An arginine projects from a helix of adenylyl-sulfate kinase, offering a positive charge beside a patch of leucines and valines. This enzyme is the target of a 66-residue minibinder. All structures and binding effects here are computed, reflecting a model's judgment of the interface rather than any measurement.

Target sequence: MDQQGITLWFTGLSGAGKTTIALHLEERLQQMGIRVKRLDGDEVRARLAPDLGFTKKDRYTHIERVAYVADLLTRYGVIVLASFISPYREMRQLCREQISSFAEVYVNCPLEECIHRDVKGLYARALKGEIPHFTGISDPYEPPVTPELTLDSKRETPEESANRVMDFLRKEGYIPSQTPNENEVR

Starting binder sequence: MKSLKNASQEDLDKFVDAIFDFKELKILNKDLDEIYEKFVKRFKNIKGIAEQLDVDELFKEVKRFL

Modelled complex:
Amino acid sequence: MDQQGITLWFTGLSGAGKTTIALHLEERLQQMGIRVKRLDGDEVRARLAPDLGFTKKDRYTHIERVAYVADLLTRYGVIVLASFISPYREMRQLCREQISSFAEVYVNCPLEECIHRDVKGLYARALKGEIPHFTGISDPYEPPVTPELTLDSKRETPEESANRVMDFLRKEGYIPSQTPNENEVR
Amino acid sequence: MKSLKNASQEDLDKFVDAIFDFKELKILNKDLDEIYEKFVKRFKNIKGIAEQLDVDELFKEVKRFL
Repeated sequence: MDQQGITLWFTGLSGAGKTTIALHLEERLQQMGIRVKRLDGDEVRARLAPDLGFTKKDRYTHIERVAYVADLLTRYGVIVLASFISPYREMRQLCREQISSFAEVYVNCPLEECIHRDVKGLYARALKGEIPHFTGISDPYEPPVTPELTLDSKRETPEESANRVMDFLRKEGYIPSQTPNENEVR
Repeated sequence: MKSLKNASQEDLDKFVDAIFDFKELKILNKDLDEIYEKFVKRFKNIKGIAEQLDVDELFKEVKRFL
């Protein structure tokens, strides 16, 4: 029984919780013996984009390279957890078209909540004008129109959000159902 | 055969690292034959994956997109 691959593409503002949710999922999928790979925007850029700057063209080229790697892994039966702000609808549409099995997962955290959290200290600097092209402050974020799943970062814990993604994977047939031993309240 | 079903998580991580390292390999080498030889060697050494790969096809694809 071969594992079928899918890329779960987590999009949302910096500080919305994309990486935290993906880490929870990675741990749970690995404990089930499922081949999983996490591609995180903060970690991947140094490896795939050492030759690129921060122009709009460069940002698209970077995302296209990420989508290629995600698609390669997906075609090889891996569940890919991609965590990228990926602020433009066109940009995410390119990924959806290139990746053979794809689900857009919107991690919805209101901008004011992301600013309050300011996990990396980047919002404070962006508000002072010290960071050009900062998504949500000096550059736009375009919310998904028809994401396969929307996670409410303000109203859900990361564990609750991970549970909803696991339920999606079960219902769509990417991981086994645990019907006999499952005590769920939804 | 384009499935990693027999690969351990460790072998999968090695596979992904080898793909990521292609950018550096391409930057450091100007000779396509040398790039190819180093690329093939990386994947042939990944125990759980080596027999499942068409490494020549993979190289052509990776070179085109990365």

The binder's first helix lays F15, V16, I19 and F20 across the target's nonpolar patch, which includes L48, V69, L72 and L73. Binder D17 and D21 pair with the arginine, R47. The binder's N-terminal loop meets target R35 and Y76, and its third helix covers target Y68. Each mutant is compared with the template, the best design up to that point.

The first mutant combines Q to L at position 9, D to E at 17 and F to I at 20, all in the first helix, and predicted binding is unchanged. L9 trades a hydrogen bond to the backbone of target V36 for packing against Q30, while E17 preserves the salt bridge to R47. The smaller I20 retains target R47 but no longer reaches L39, L48 or V69. Binder I19 picks up V69, perhaps compensating. The starting design remains the template.

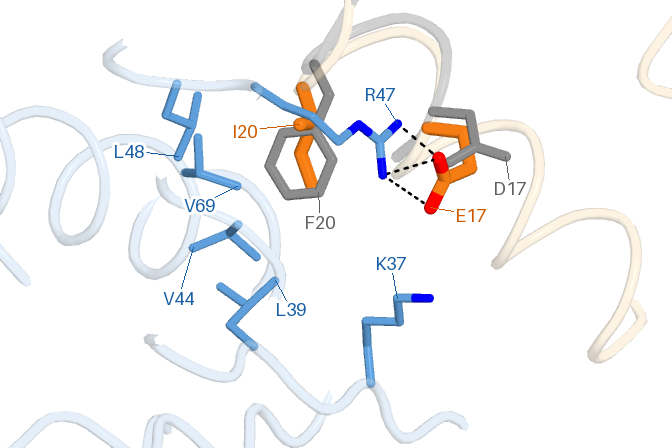
F to I at 20 and D to E at 17 near target R47, L48 and V69, with old side chains gray, new ones orange and target residues blue. Dashes in these pictures mark polar contacts in a single prediction; only those that persist from model to model count as bonds in the text.

Changing V to W at position 16, D to Q at 21 and E to S at 61 is predicted to destabilize the complex severely. W16 reaches target L39 and V69, which binder F20 loses, suggesting that the rings compete for space. The other edits remove negative charges and with them the salt bridges to target R47 and R75. Either crowding or lost charge pairing could be responsible, and the template stays.

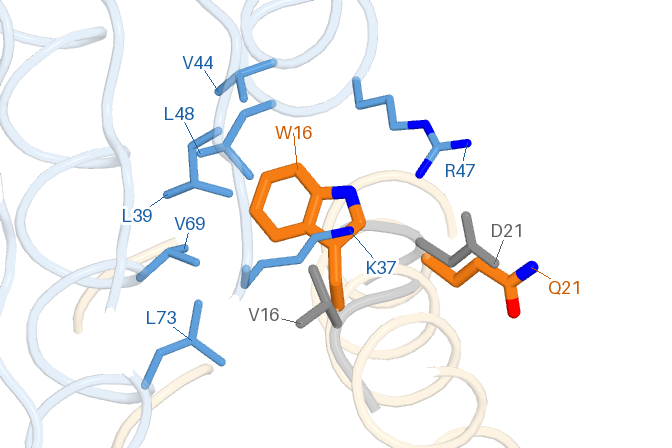
V to W at 16 and D to Q at 21, with target K37, L39, R47 and V69.

With D to L at position 13, I to M at 19 and L to F at 53, the binder is far less likely to bind, by the model. The original residues pair with target K37, lean on L72 and touch Y76, respectively. The mutant cannot be placed reliably, so its contacts offer no explanation, although leucine clearly cannot replace a salt bridge. The edits are dropped.

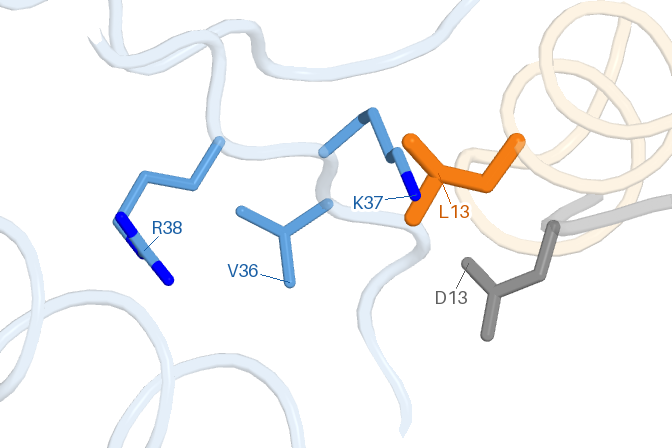
D to L at 13 beside target K37, with the mutant laid onto the template's pose.

V to P at position 62, in the third helix, is predicted to be highly damaging. Valine rests against target Y68, whereas proline only grazes it, and the distant binder F15 loses target L72 and Y76. Proline lacks the backbone NH needed for helical hydrogen bonding, so a distorted helix probably unsettles the wider interface. Valine stays.

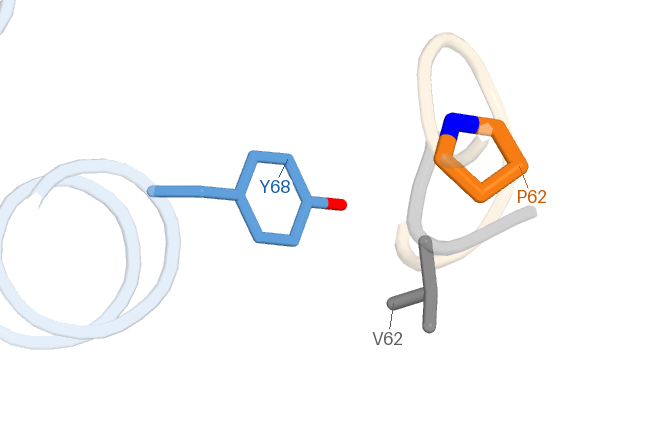
V to P at 62 beside target Y68.

For F to M at position 20, the predicted effect is positive. Methionine keeps the ring's contacts with target R47, L48 and V69 and exchanges L39 for V44. Its flexible chain may fit this patch more easily in the present context, even though binder E61 loses its hydrogen bond to target Y68. This mutant becomes the template.

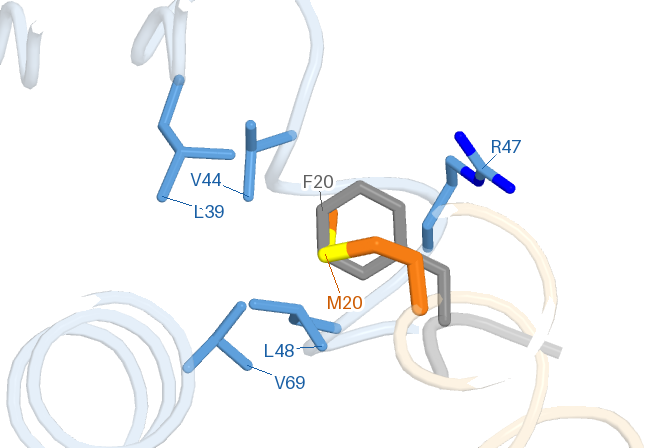
F to M at 20 among target L39, V44, R47, L48 and V69.

L to I at position 12, early in the first helix, is predicted to be tolerated. The new side chain still packs against target R35 but gives up V78, while binder E61 regains its hydrogen bond to target Y68. The site appears to accept either branching pattern, and the template keeps leucine.

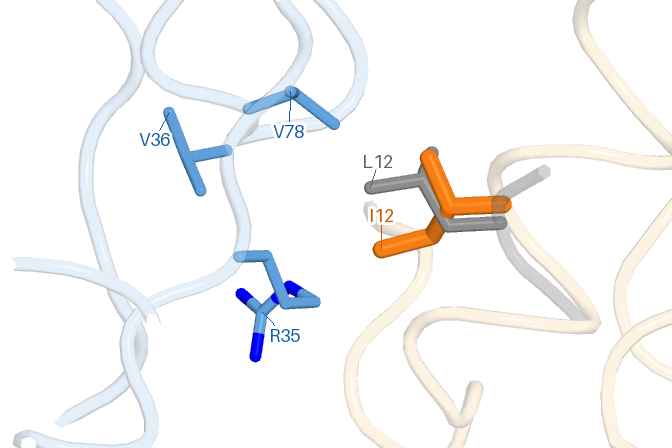
L to I at 12, with target R35, V36 and V78.

The next mutant carries S to T at position 3, M to F at 20 and K to H at 23, and predicted binding holds steady. In the N-terminal loop, T3 loses serine's hydrogen bond to target D2, and F20 covers the methionine's patch except for V69. H23 gives up a salt bridge to target D51, but replaces a likely repulsion from R65 with a hydrogen bond and also bonds to the backbone of L48. These exchanges may cancel, and none is adopted.

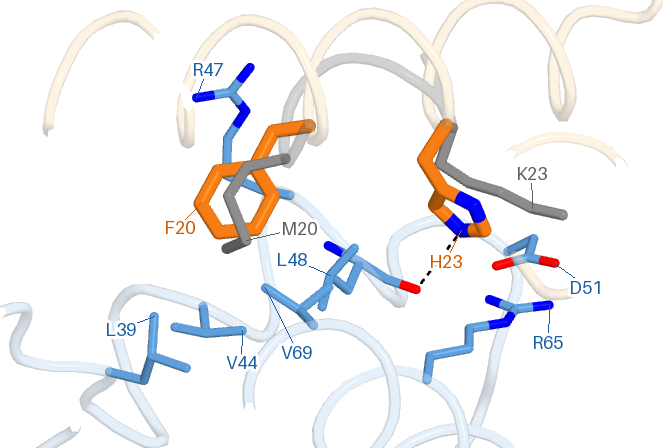
K to H at 23 and M to F at 20, with target R47, L48, D51 and R65.

Predicted binding is sharply reduced by L to P at position 4, Q to N at 9 and D to S at 13. P4 still touches target Y76 but loses the backbone hydrogen bonds to R35 and Y76, as might follow from proline's rigid ring and missing NH. N9 bonds to the backbone of target I34 and V36, while S13 reduces the K37 salt bridge to a hydrogen bond. The weaker loop attachment and lost charge are both plausible causes. The template is retained.

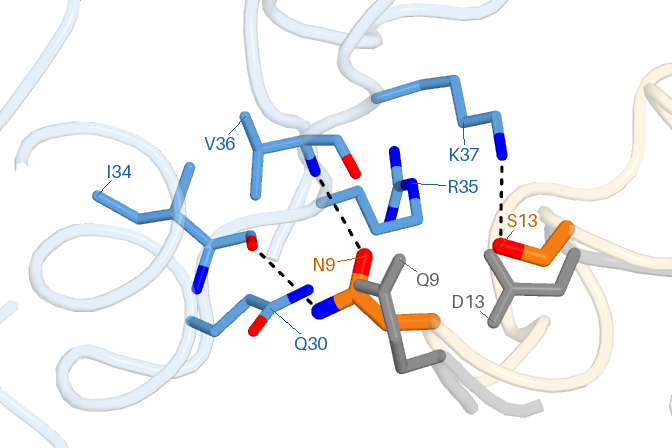
Q to N at 9 and D to S at 13, with target I34, V36 and K37.

Together, Q to N at position 9, D to P at 31 and F to H at 65 are predicted to stabilize the complex. N9 keeps glutamine's contacts with target Q30 and V36, and loop position 31 has no lasting target contact before or after. In the third helix, H65 packs against target Y68 as phenylalanine did, but with a smaller, more polar ring. These similar contacts do not reveal which edit helps. All three enter the template.

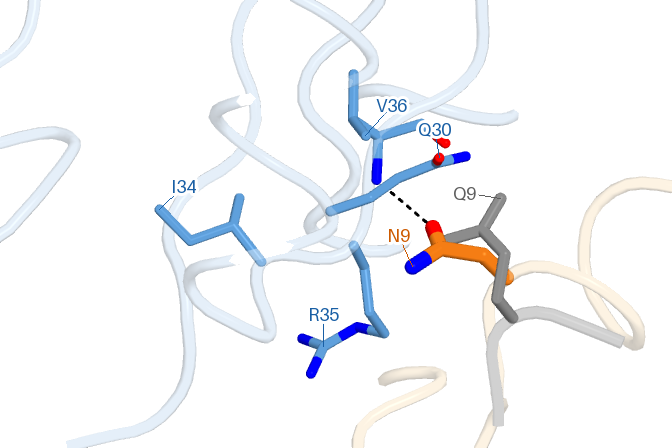
Q to N at 9, with target Q30 and V36.

The combination of S to T at position 3, L to F at 4 and M to F at 20 is predicted to be advantageous. T3 keeps the hydrogen bond to target D2 and adds packing against D2, Y76 and G77. F4 preserves the loop's backbone bonds and its contact with Y76, while F20 touches target V44, R47 and L48, just as methionine does. A snugger loop may explain the gain, though no edit is isolated and methionine evidently is not essential. This becomes the template.

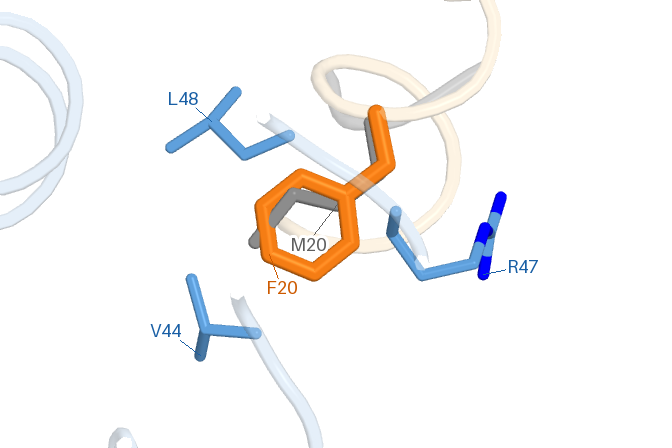
M to F at 20, with target V44, R47 and L48.

F to Y at position 20, E to K at 24 and L to S at 53 make the binder less likely to bind, by the model. Y20 brings a hydroxyl to a largely nonpolar patch and loses target V44. K24 reverses a charge that paired with target R47, and the short, polar S53 leaves target Y76. Each could contribute, and none is kept.

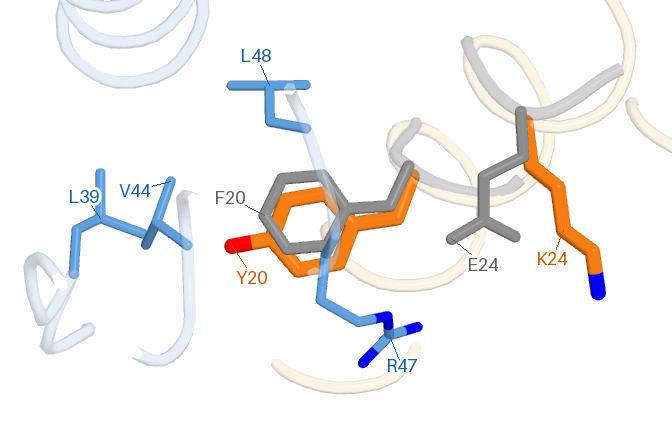
F to Y at 20 and E to K at 24, with target V44, R47 and L48.

For F to M at position 4, A to E at 7 and K to R at 23, the predicted effect is strongly negative. M4 loses its hold on target R35 and Y76, binder T3 comes away too, and E7 lacks even alanine's light touch on R35. R23 gains a salt bridge to target D51 but remains near the like-charged R65. Release of the N-terminal loop seems the likeliest cause. The template is unchanged.

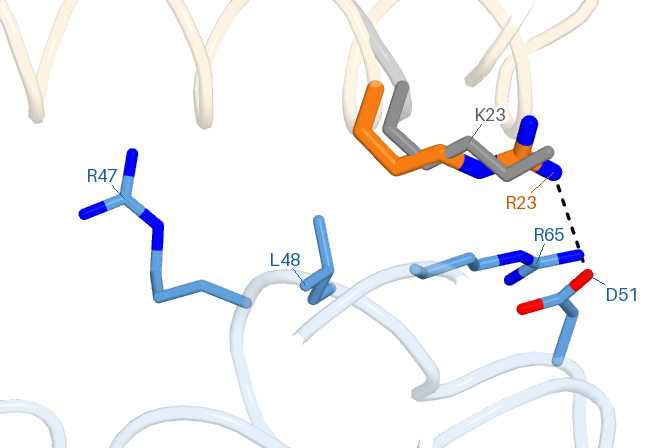
K to R at 23, with target L48, D51 and R65.

Returning H to F at position 65 is predicted to destabilize the complex. Phenylalanine extends beyond target Y68 to L48, R65 and V69, yet binder E24 loses its salt bridge to target R47. The larger ring may shift the binder at a cost that outweighs the added packing. Histidine stays, and this single edit suggests that it contributed to the earlier gain.

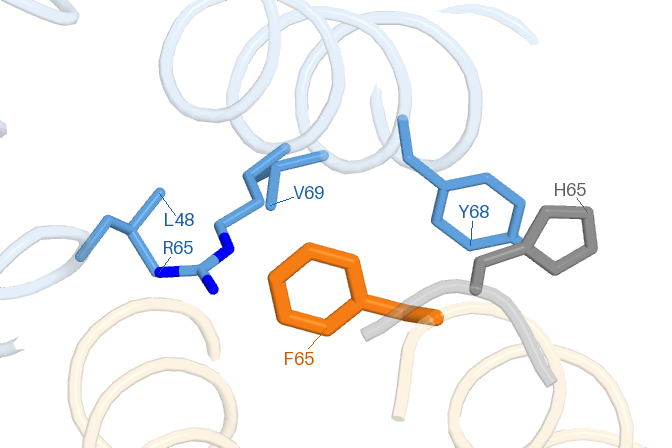
H to F at 65, with target L48, R65, Y68 and V69.

Predicted binding is greatly reduced with I to M at position 19, E to V at 61 and L to A at 66. M19 moves from target L72 to Y68 and V69. V61 can form neither the hydrogen bond to target Y68 nor the salt bridge to R75, and the terminal A66 loses leucine's packing on L48, R65 and Y68. The binder's C-terminal end probably loses much of its grip, and the edits are discarded.

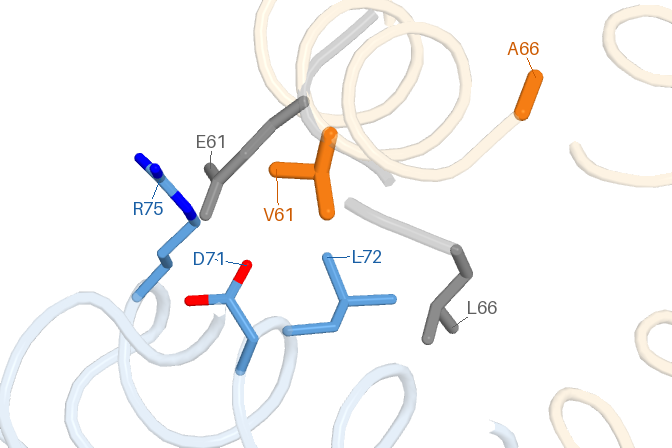
E to V at 61 and L to A at 66, with target D71, L72 and R75 and the old binder laid onto the new pose.

L to W at position 53, in the loop before the third helix, is predicted to be damaging. Tryptophan adds target L72 to the existing Y76 contact, but binder L58 loses L72 and binder V62 loses Y68. The bulky ring seems to displace its neighbors, so leucine is retained.

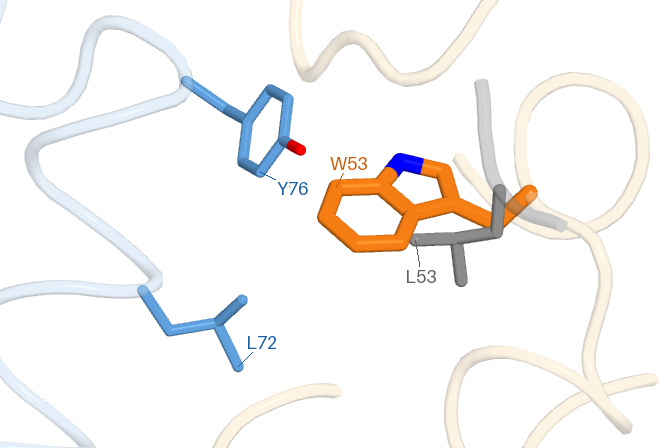
L to W at 53, with target L72 and Y76.

The predicted effect of L to V at position 12, L to V at 58 and L to Y at 66 is negative. V12 keeps target R35 and V78, but V58 shifts from L72 to Y76, and Y66 loses the contacts with L48, R65 and Y68. Poorer packing around the third helix is a reasonable explanation. The template stands.

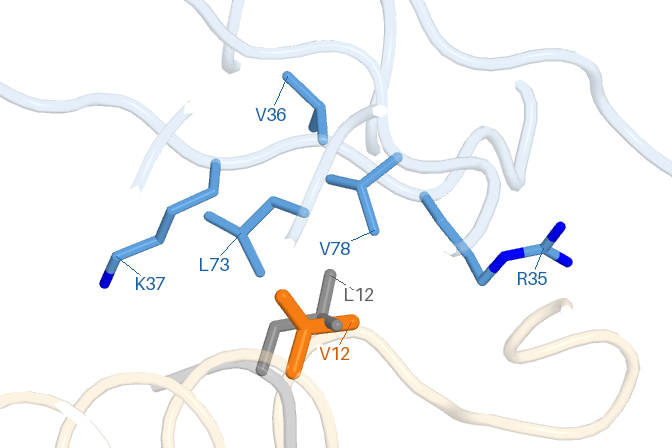
L to V at 12, with target R35, K37 and V78.

The best design overall carries T3, F4, N9, P31 and H65, with position 20 back at phenylalanine. It is predicted to bind far better than the starting design, and its modelled interface is confident.

Final binder sequence: MKTFKNASNEDLDKFVDAIFDFKELKILNKPLDEIYEKFVKRFKNIKGIAEQLDVDELFKEVKRHL

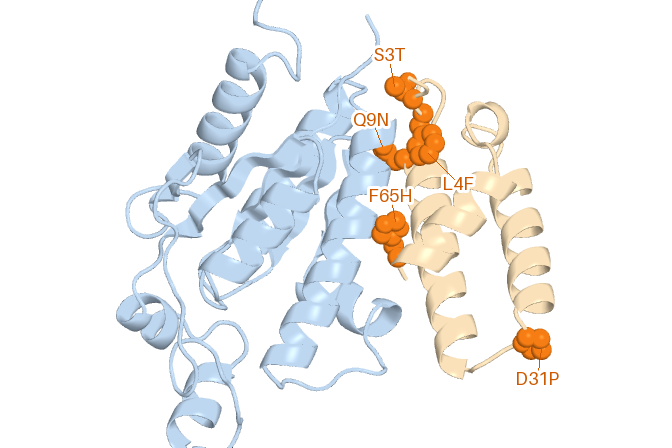
The final complex, with the target pale blue, the binder pale orange and side chains that differ from the start as orange spheres.

The predictions favor a nonpolar center bordered by acidic side chains. Binder F15, V16, I19 and L58 cover target L72 and L73, while phenylalanine or methionine at 20 fits against V44, R47 and L48. Acids at binder 13, at 17, 21 and 24, and at 61 meet target K37, R47 and R75, respectively. At one end, T3 and F4 seat the binder's loop on target Y76, secured by backbone bonds to Y76 and R35. At the other, E61, V62, H65 and L66 surround target Y68.

Single edits argue against proline at 62, tryptophan at 53 and phenylalanine at 65. Combined edits argue, less conclusively, against removing the acids, loosening the N-terminal loop or replacing L66. A larger side chain that touches more of this target can still lower predicted binding, apparently when its neighbors lose their own contacts.